The binder covers a stretch of β-strands and neighbouring loops, a surface that mixes histidines and hydrophobic side chains with a flank of arginines. The target is a Pseudomonadota protein, possibly a single domain, from the family of transposases and their inactivated derivatives. All structures and binding outcomes here are computed predictions, with no affinity measurements behind them.

Target sequence: MARLARVVIPGHPHHVTQRGNGRARTFFEDGDYALYRDLLAANCKAADVQVWAWCLMPNHVHLILVPSDPDGLRRALARVHRSYAGAIQARRKRTGHFWILR

Starting binder, a helical miniprotein of 93 residues: QNYVKFIFKKMAEKFGIPITEETEEYVEILEEALKNYKNISENQLQILVLEFMLNIVDLEFEDGEISEEQLKELREELEEEMKKVQDELKAEQ

Structure prediction before any mutation:
């Protein structure tokens, strides 16, 4: 699990990426992009993480986020990605890993 | 901001990371994100670029563009550089 060794520096911008498992699409319709954006805003606000930029591509995302504490990125992203994947997988009646394990 | 592009290109050359349309999109995103953050240090910017490069290398391995051996070597080099820059950033504080 090579990504858990990241050093988080509160108050500084961090680059975050996430990709669909096996290069699978993660966004299938316009409403999916809106759902992800809304979840990102809500959960980052709840975790006191600033969102400086996002780029939502059909099979991955790039984010520039600024946490206020060492754990905020983990808390916000876990909730966003789990909630988004759950909603999409339920609609599509799919199981298994939606996002790539990093 | 030419400085962001300069640092990105220098590090891409150093580690042999190809400049693609996706990497150019990242540079644009980073420039936009930093337009109002006037005091970013060179070390902070290097950390952001190294984080992106680690992500690229992992994705290229999953895509079959590089071997497991290449992945291991690149990650070791990038992580070593990341630790060096993180130590320098701590010393600034």
């Amino acid at each position: 699990m090579a990504r858990l060794a990241r050093v988080v520096i509160p108050g500084h911008p961090h680059h975050v990426t996430q990709r669909g498992n096996g290069r699978a699409r993660t966004f299938f319709e316009d409403g999916d992009y809106a759902l992800y954006r809304d979840l990102l805003a809500a959960n980052c606000k709840a975790a006191d993480v600033q969102v400086w930029a996002w780029c939502l591509m059909p099979n991955h995302v790039h984010l520039i986020l600024v946490p206020s504490d060492p754990d905020g990125l983990r808390r916000a992203l876990a909730r966003v990605h789990r909630s988004y994947a759950g909603a999409i997988q339920a609609r599509r009646k799919r199981t298994g890993h939606f996002w790539i394990l990093r | 901001q030419n400085y962001v592009k300069f640092i990105f290109k220098k590090m891409a050359e150093k580690f042999g990371i190809p400049i693609t349309e996706e990497t150019e999109e990242y540079v644009e995103i980073l420039e936009e994100a930093l337009k109002n953050y006037k005091n970013i240090s060179e070390n902070q910017l290097q950390i952001l670029v190294l984080e992106f490069m680690l992500n690229i290398v992992d994705l290229e391995f999953e895509d079959g563009e590089i071997s497991e051996e290449q992945l291991k070597e690149l990650r070791e080099e990038l992580e070593e550089e990341m630790k060096k820059v993180q130590d320098e950033l701590k010393a600034e504080q």

The binder's helix 2 lies over target W52, C55 and I64. Helix 3 runs from target H12 past H15 to R19 and R23, and helix 4 meets the target's N-terminal loop. Mutations always refer to the binder, and each variant is made from, and compared with, the best design so far.

## Variant 1: positions 33 and 34

The sequence containing A33->E/L34->F is predicted to bind more loosely. In helix 2, A33 rests against target W52 and I64, and L34 against W52. The variant cannot be placed reliably on the target, so its contacts are unknown. A charge or extra bulk may fit this hydrophobic patch poorly.

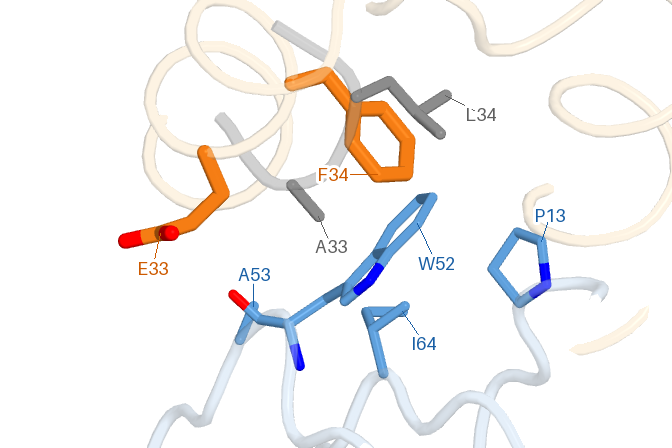
A33->E/L34->F near target W52 and I64, with old side chains gray, new ones orange and target residues blue. Only one of the repeated predictions is pictured each time, with dashes for its possible hydrogen bonds; the text goes by what most predictions agree on, which may be fewer bonds.

## Variant 2: positions 58 and 75

Swapping in D58->Y/R75->M should leave predicted binding about the same. D58 in helix 3 gives up a salt bridge to target R3, and the tyrosine meets target M1. In helix 4, methionine removes a positive charge near R3 and touches target L4. Losing an attraction and a repulsion together may cancel out. The starting design stays.

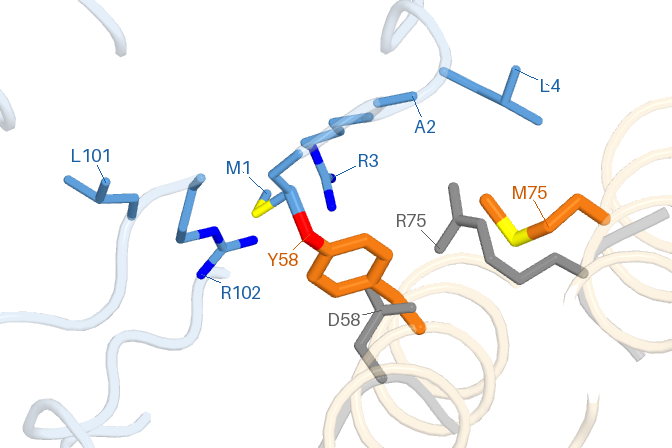
D58->Y/R75->M beside target M1, R3 and L4.

## Variant 3: positions 26 and 90

The predicted effect of Y26->V/K90->I on affinity is beneficial. Neither original residue holds a lasting contact with the target. V26 in helix 2 now sits against target H62, while I90 in helix 4 just grazes target I9. A compact side chain may settle onto the sheet more easily than tyrosine, though the mutations are not tested separately. This becomes the best design so far.

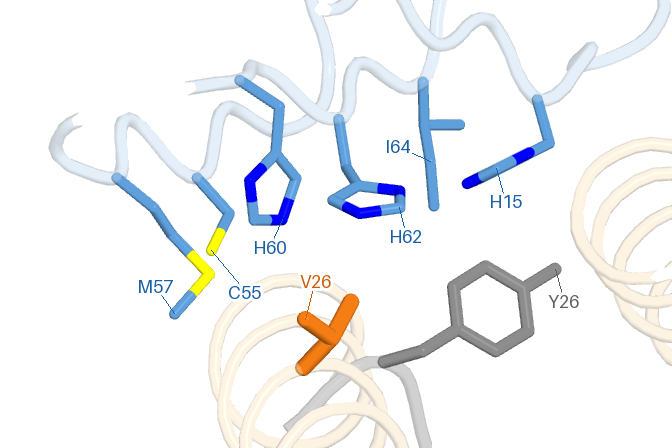
Y26->V among target H15, C55, H60 and H62.

## Variant 4: positions 48 and 51

L48->M/E51->D renders the binder less potent in the prediction. In helix 3, L48 spans target P13, H14, H15 and I64, whereas methionine keeps only P13 and H15. E51 lies against H14 and hydrogen-bonds to the H15 backbone; the shorter aspartate still bonds to H15 but loses H14. The binder also moves, and its N55 loses a hydrogen bond to H15. A poorer fit along this strand is a plausible cause.

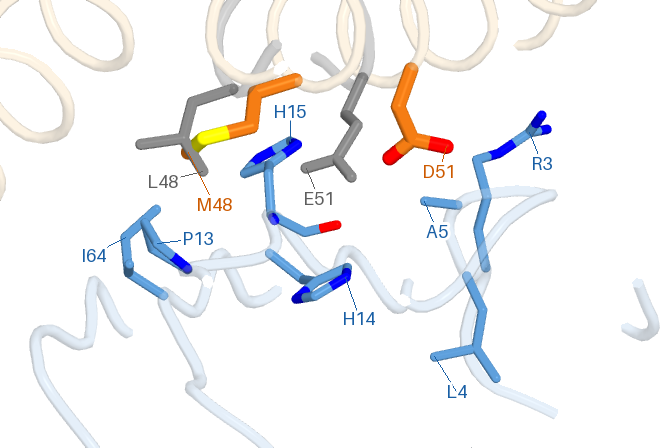
L48->M/E51->D along target P13, H14, H15 and I64.

## Variant 5: positions 29 and 37

For predicted binding, I29->A/Y37->L is inconsequential. Alanine in helix 2 still reaches target C55, and leucine in the following loop takes over tyrosine's contact with target W52. Both contacts seem to tolerate smaller nonpolar side chains. Neither mutation is kept.

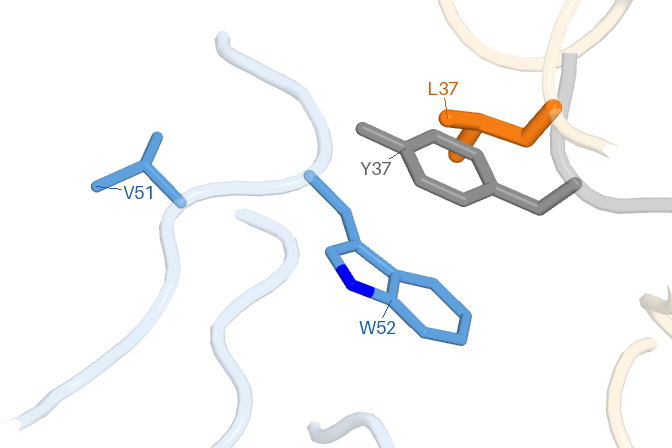
Y37->L next to target V51 and W52.

## Variant 6: positions 52 and 59

The sequence containing F52->L/L59->Q is expected to bind more loosely. In helix 3, F52 touches target H15 and H62, but leucine reaches only H15. Q59 keeps the contact with target R19 and adds a hydrogen bond, while binder D63 loses its salt bridge to that arginine and N55 its bond to H15. These losses may outweigh the gain.

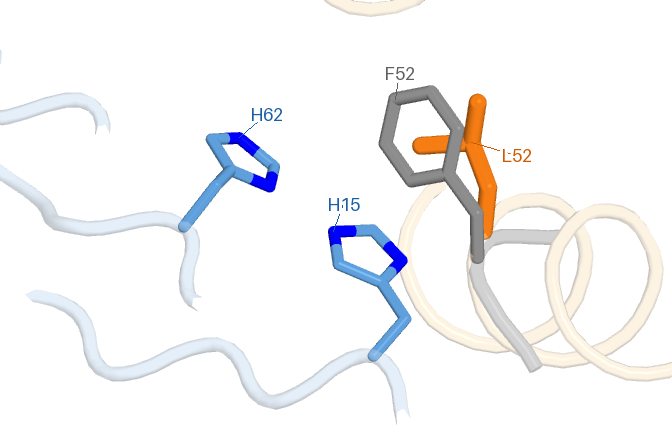
F52->L beside target H15 and H62.

## Variant 7: positions 26 and 51

Swapping in V26->I/E51->D gives an about equally good binder in the model, and is not carried forward. Isoleucine preserves the contact with target H62. D51 loses the backbone hydrogen bond and only brushes target R6, H14 and H15, while binder L54 gains a contact with R6. Aspartate is tolerated here, which casts suspicion on L48->M, or the combination, in variant 4.

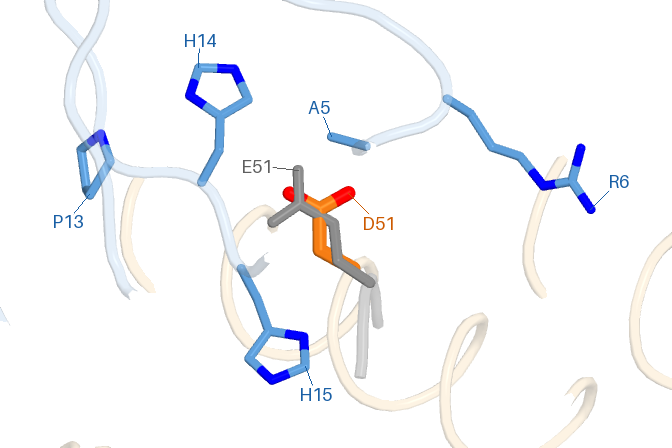
E51->D near target R6, H14 and H15.

## Variant 8: positions 26 and 54

The expected effect of V26->I/L54->E on affinity is detrimental. I26 again meets target H62. In helix 3, L54 only skims target R6, whereas glutamate forms a salt bridge with R3. However, the binder's D63 loses its bridge to R19, and N55 its bond to H15. Since variant 7 tolerates I26, E54 is the likelier cause: a new salt bridge may not repay disruption elsewhere.

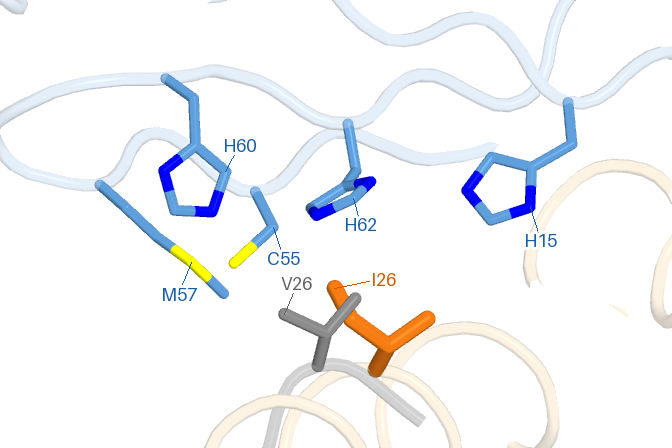
V26->I near target C55, M57 and H62.

## Variant 9: positions 75 and 90

R75->Q/I90->F renders the binder neither more nor less potent, as modelled. Glutamine removes a positive charge near target R6 and makes only a faint contact there, while F90 loses the light touch on target I9. These helix 4 positions appear to contribute little, and both stay as they were.

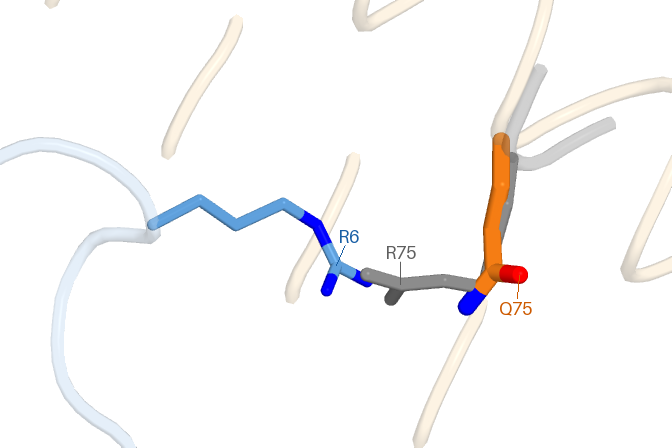
R75->Q facing target R6.

## Variant 10: positions 37 and 59

The computed verdict on Y37->R/L59->M is no real change in binding. Arginine, with its long stem and flat tip, can lie against an aromatic ring, and it keeps the contact with target W52. Methionine likewise replaces leucine against target R19. The best design so far stands.

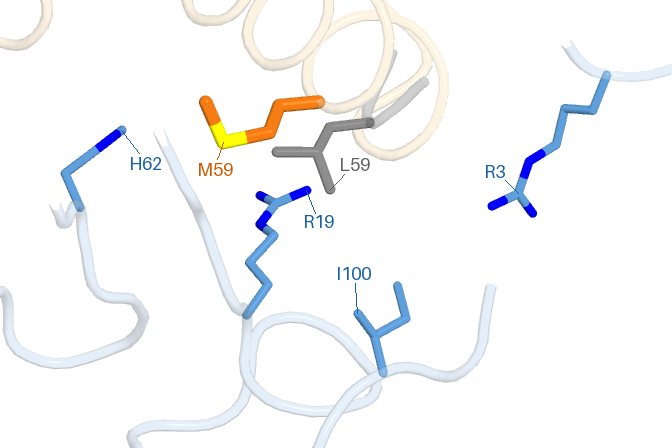
L59->M near target R19, H62 and I100.

## Variant 11: positions 25 and 30

The sequence containing E25->I/L30->S is predicted to bind far more loosely. In helix 2, E25 has a glancing contact with target M57, and L30 rests on target I64. No dependable bound arrangement emerges for the variant. Serine may weaken the hydrophobic face of the helix, but losing the glutamate could matter too.

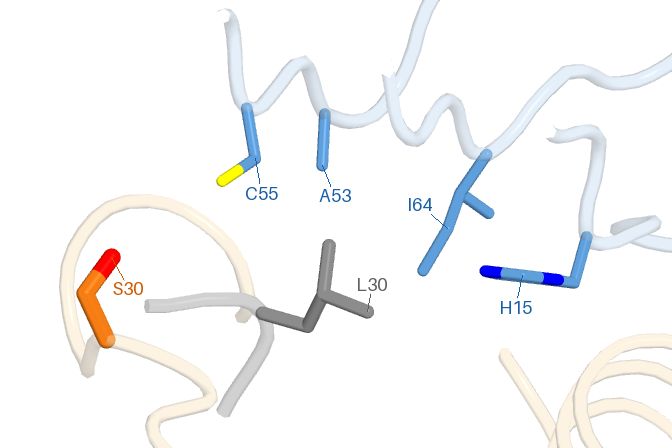
L30->S near target C55 and I64, with the variant overlaid on the earlier design's pose.

## Variant 12: positions 63 and 89

Swapping in D63->H/L89->E is expected to leave a weaker binder. D63 in helix 3 forms salt bridges with target R19 and R23, whereas the mostly neutral histidine only grazes R23. L89 in helix 4 leans on target H12, a contact that glutamate does not hold. Either loss could explain the result.

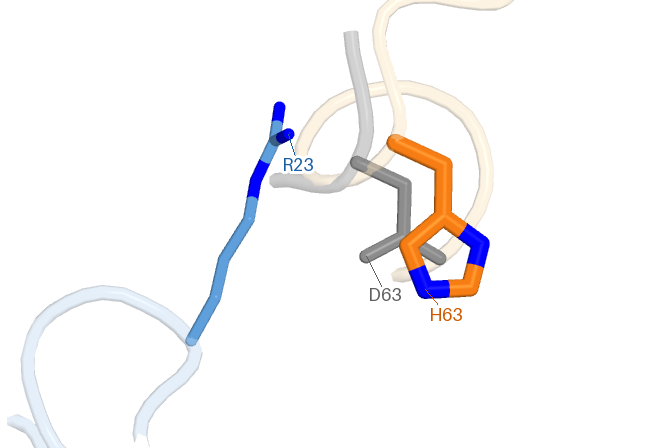
D63->H by target R23, with the old binder overlaid on the new pose.

## Variant 13: positions 52 and 59

The predicted effect of F52->M/L59->S on affinity is strongly beneficial. Flexible M52 keeps target H15 and trades H62 for I64, while the small S59 hydrogen-bonds to target R19. The binder resettles: its V26 leaves H62, E22 moves from H60 to H62, and E25 engages M57 and H60. Q59 also bonds to R19 in variant 6, so that bond alone is unlikely to explain the gain; the pair may allow better seating overall. This is now the best design so far.

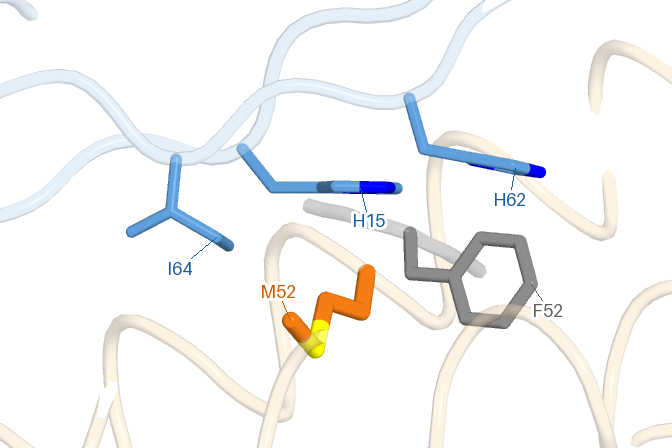
F52->M among target H15, H62 and I64.

## Variant 14: positions 51 and 89

E51->Y/L89->S renders the binder far less potent in the prediction. Tyrosine gives up the hydrogen bond to the target's H15 backbone and makes only weak contacts from R6 to H15. S89 lets go of target H12, and binder Q44 loses its hydrogen bond there. Variant 7 also loses the backbone bond, without harm, so the ring's bulk or the loosening at H12 may matter more.

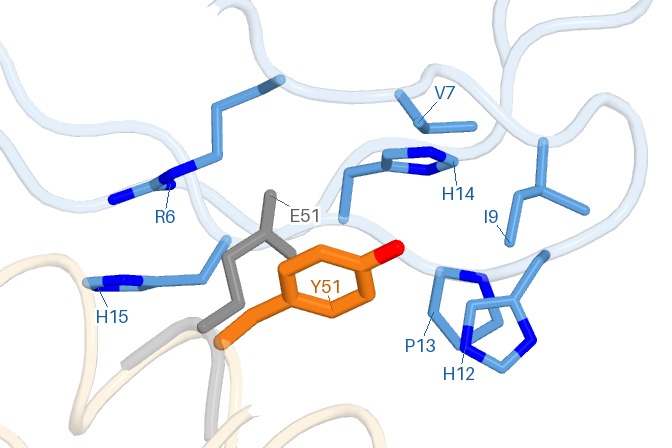
E51->Y along target R6, V7, I9, P13 and H15.

## Variant 15: positions 52 and 55

For modelled binding, M52->F/N55->Q is strongly detrimental. Phenylalanine returns to target H62 and leaves I64. In mid-helix 3, N55 hydrogen-bonds to target R6 and to both the side chain and backbone of H15, whereas the longer glutamine engages only T17. Binder A33 also loses W52 and I64. Asparagine's length seems well matched to this site, although the reversal at 52 may share the blame.

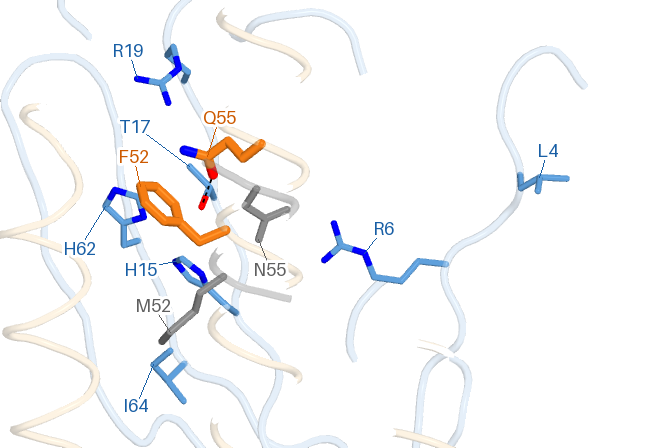
M52->F/N55->Q around target H15, T17, H62 and I64.

## Variant 16: positions 37 and 42

The sequence containing Y37->R/E42->D is predicted to bind more tightly. R37 retains the contact with target W52, and neither acid at 42, in helix 3, keeps hold of the target. Elsewhere, binder E51 gains target A5, and N55 exchanges R6 for R3. The mutated residues' contacts do not explain the gain, and R37 brings none in variant 10. Both mutations are carried forward.

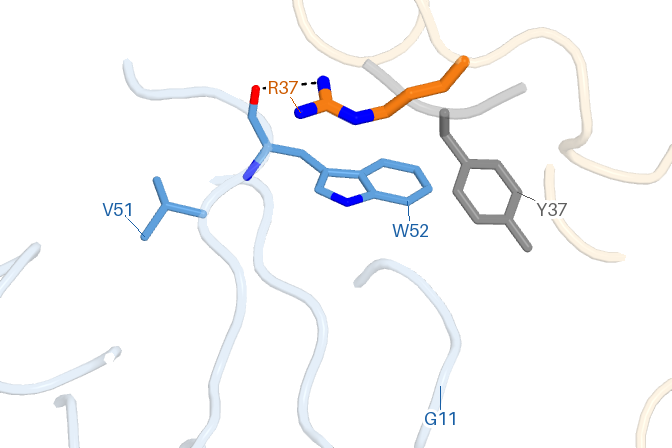
Y37->R near target G11, V51 and W52.

## Variant 17: positions 48 and 52

Swapping in L48->V/M52->L should leave predicted affinity about unchanged. V48 keeps target P13 and trades H14 and H15 for I64, while L52 keeps H15 and releases I64. Valine may be covering what position 52 gives up. Neither mutation is adopted.

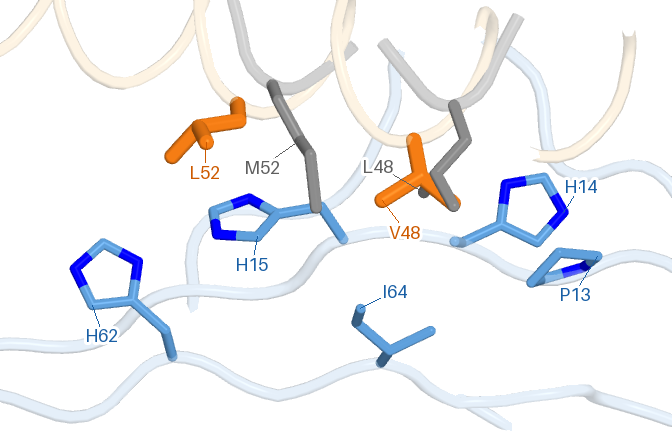
L48->V/M52->L over target P13, H14, H15 and I64.

## What the target wants from a binder

The best design overall is variant 16, which carries Y26->V/Y37->R/E42->D/F52->M/L59->S/K90->I. It is predicted to bind far better than the start, with a confidently modelled interface.

Final sequence: QNYVKFIFKKMAEKFGIPITEETEEVVEILEEALKNRKNISDNQLQILVLEMMLNIVDSEFEDGEISEEQLKELREELEEEMKKVQDELIAEQ

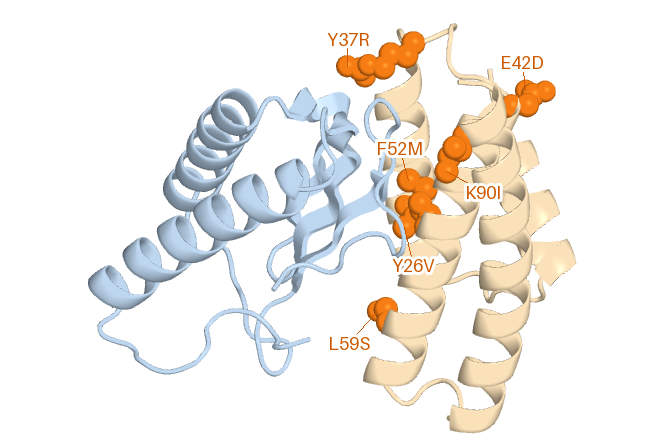
The whole final complex, with the target pale blue, the binder pale orange and side chains that differ from the start as orange spheres.

The predictions favor a nonpolar face over the target's strands. Binder I29 and A33 cover the patch formed by C55, W52 and I64, while L48 and M52 cover P13 to H15 and I64. Smaller aliphatic residues can serve at 29 and 48, and target W52 accepts tyrosine, leucine or arginine at 37. The largest gain pairs methionine at 52 with serine at 59.

They also favor well-placed polar groups. Binder N55 and E51 hydrogen-bond to target H15, E25 to H60 and H62, and S59 to R19, while Q44 and L89 hold H12. The acids D58, E62 and D63 complement target R3, R19, R23 and R102.

The changes to avoid, each seen only as part of a pair, are charge or bulk at 33 and 34, polar residues at 30 or 89, tyrosine at 51, a longer amide at 55 and loss of the acid at 63. An added salt bridge or hydrogen bond, as with E54 or Q59, need not improve predicted binding when existing contacts are lost along with it.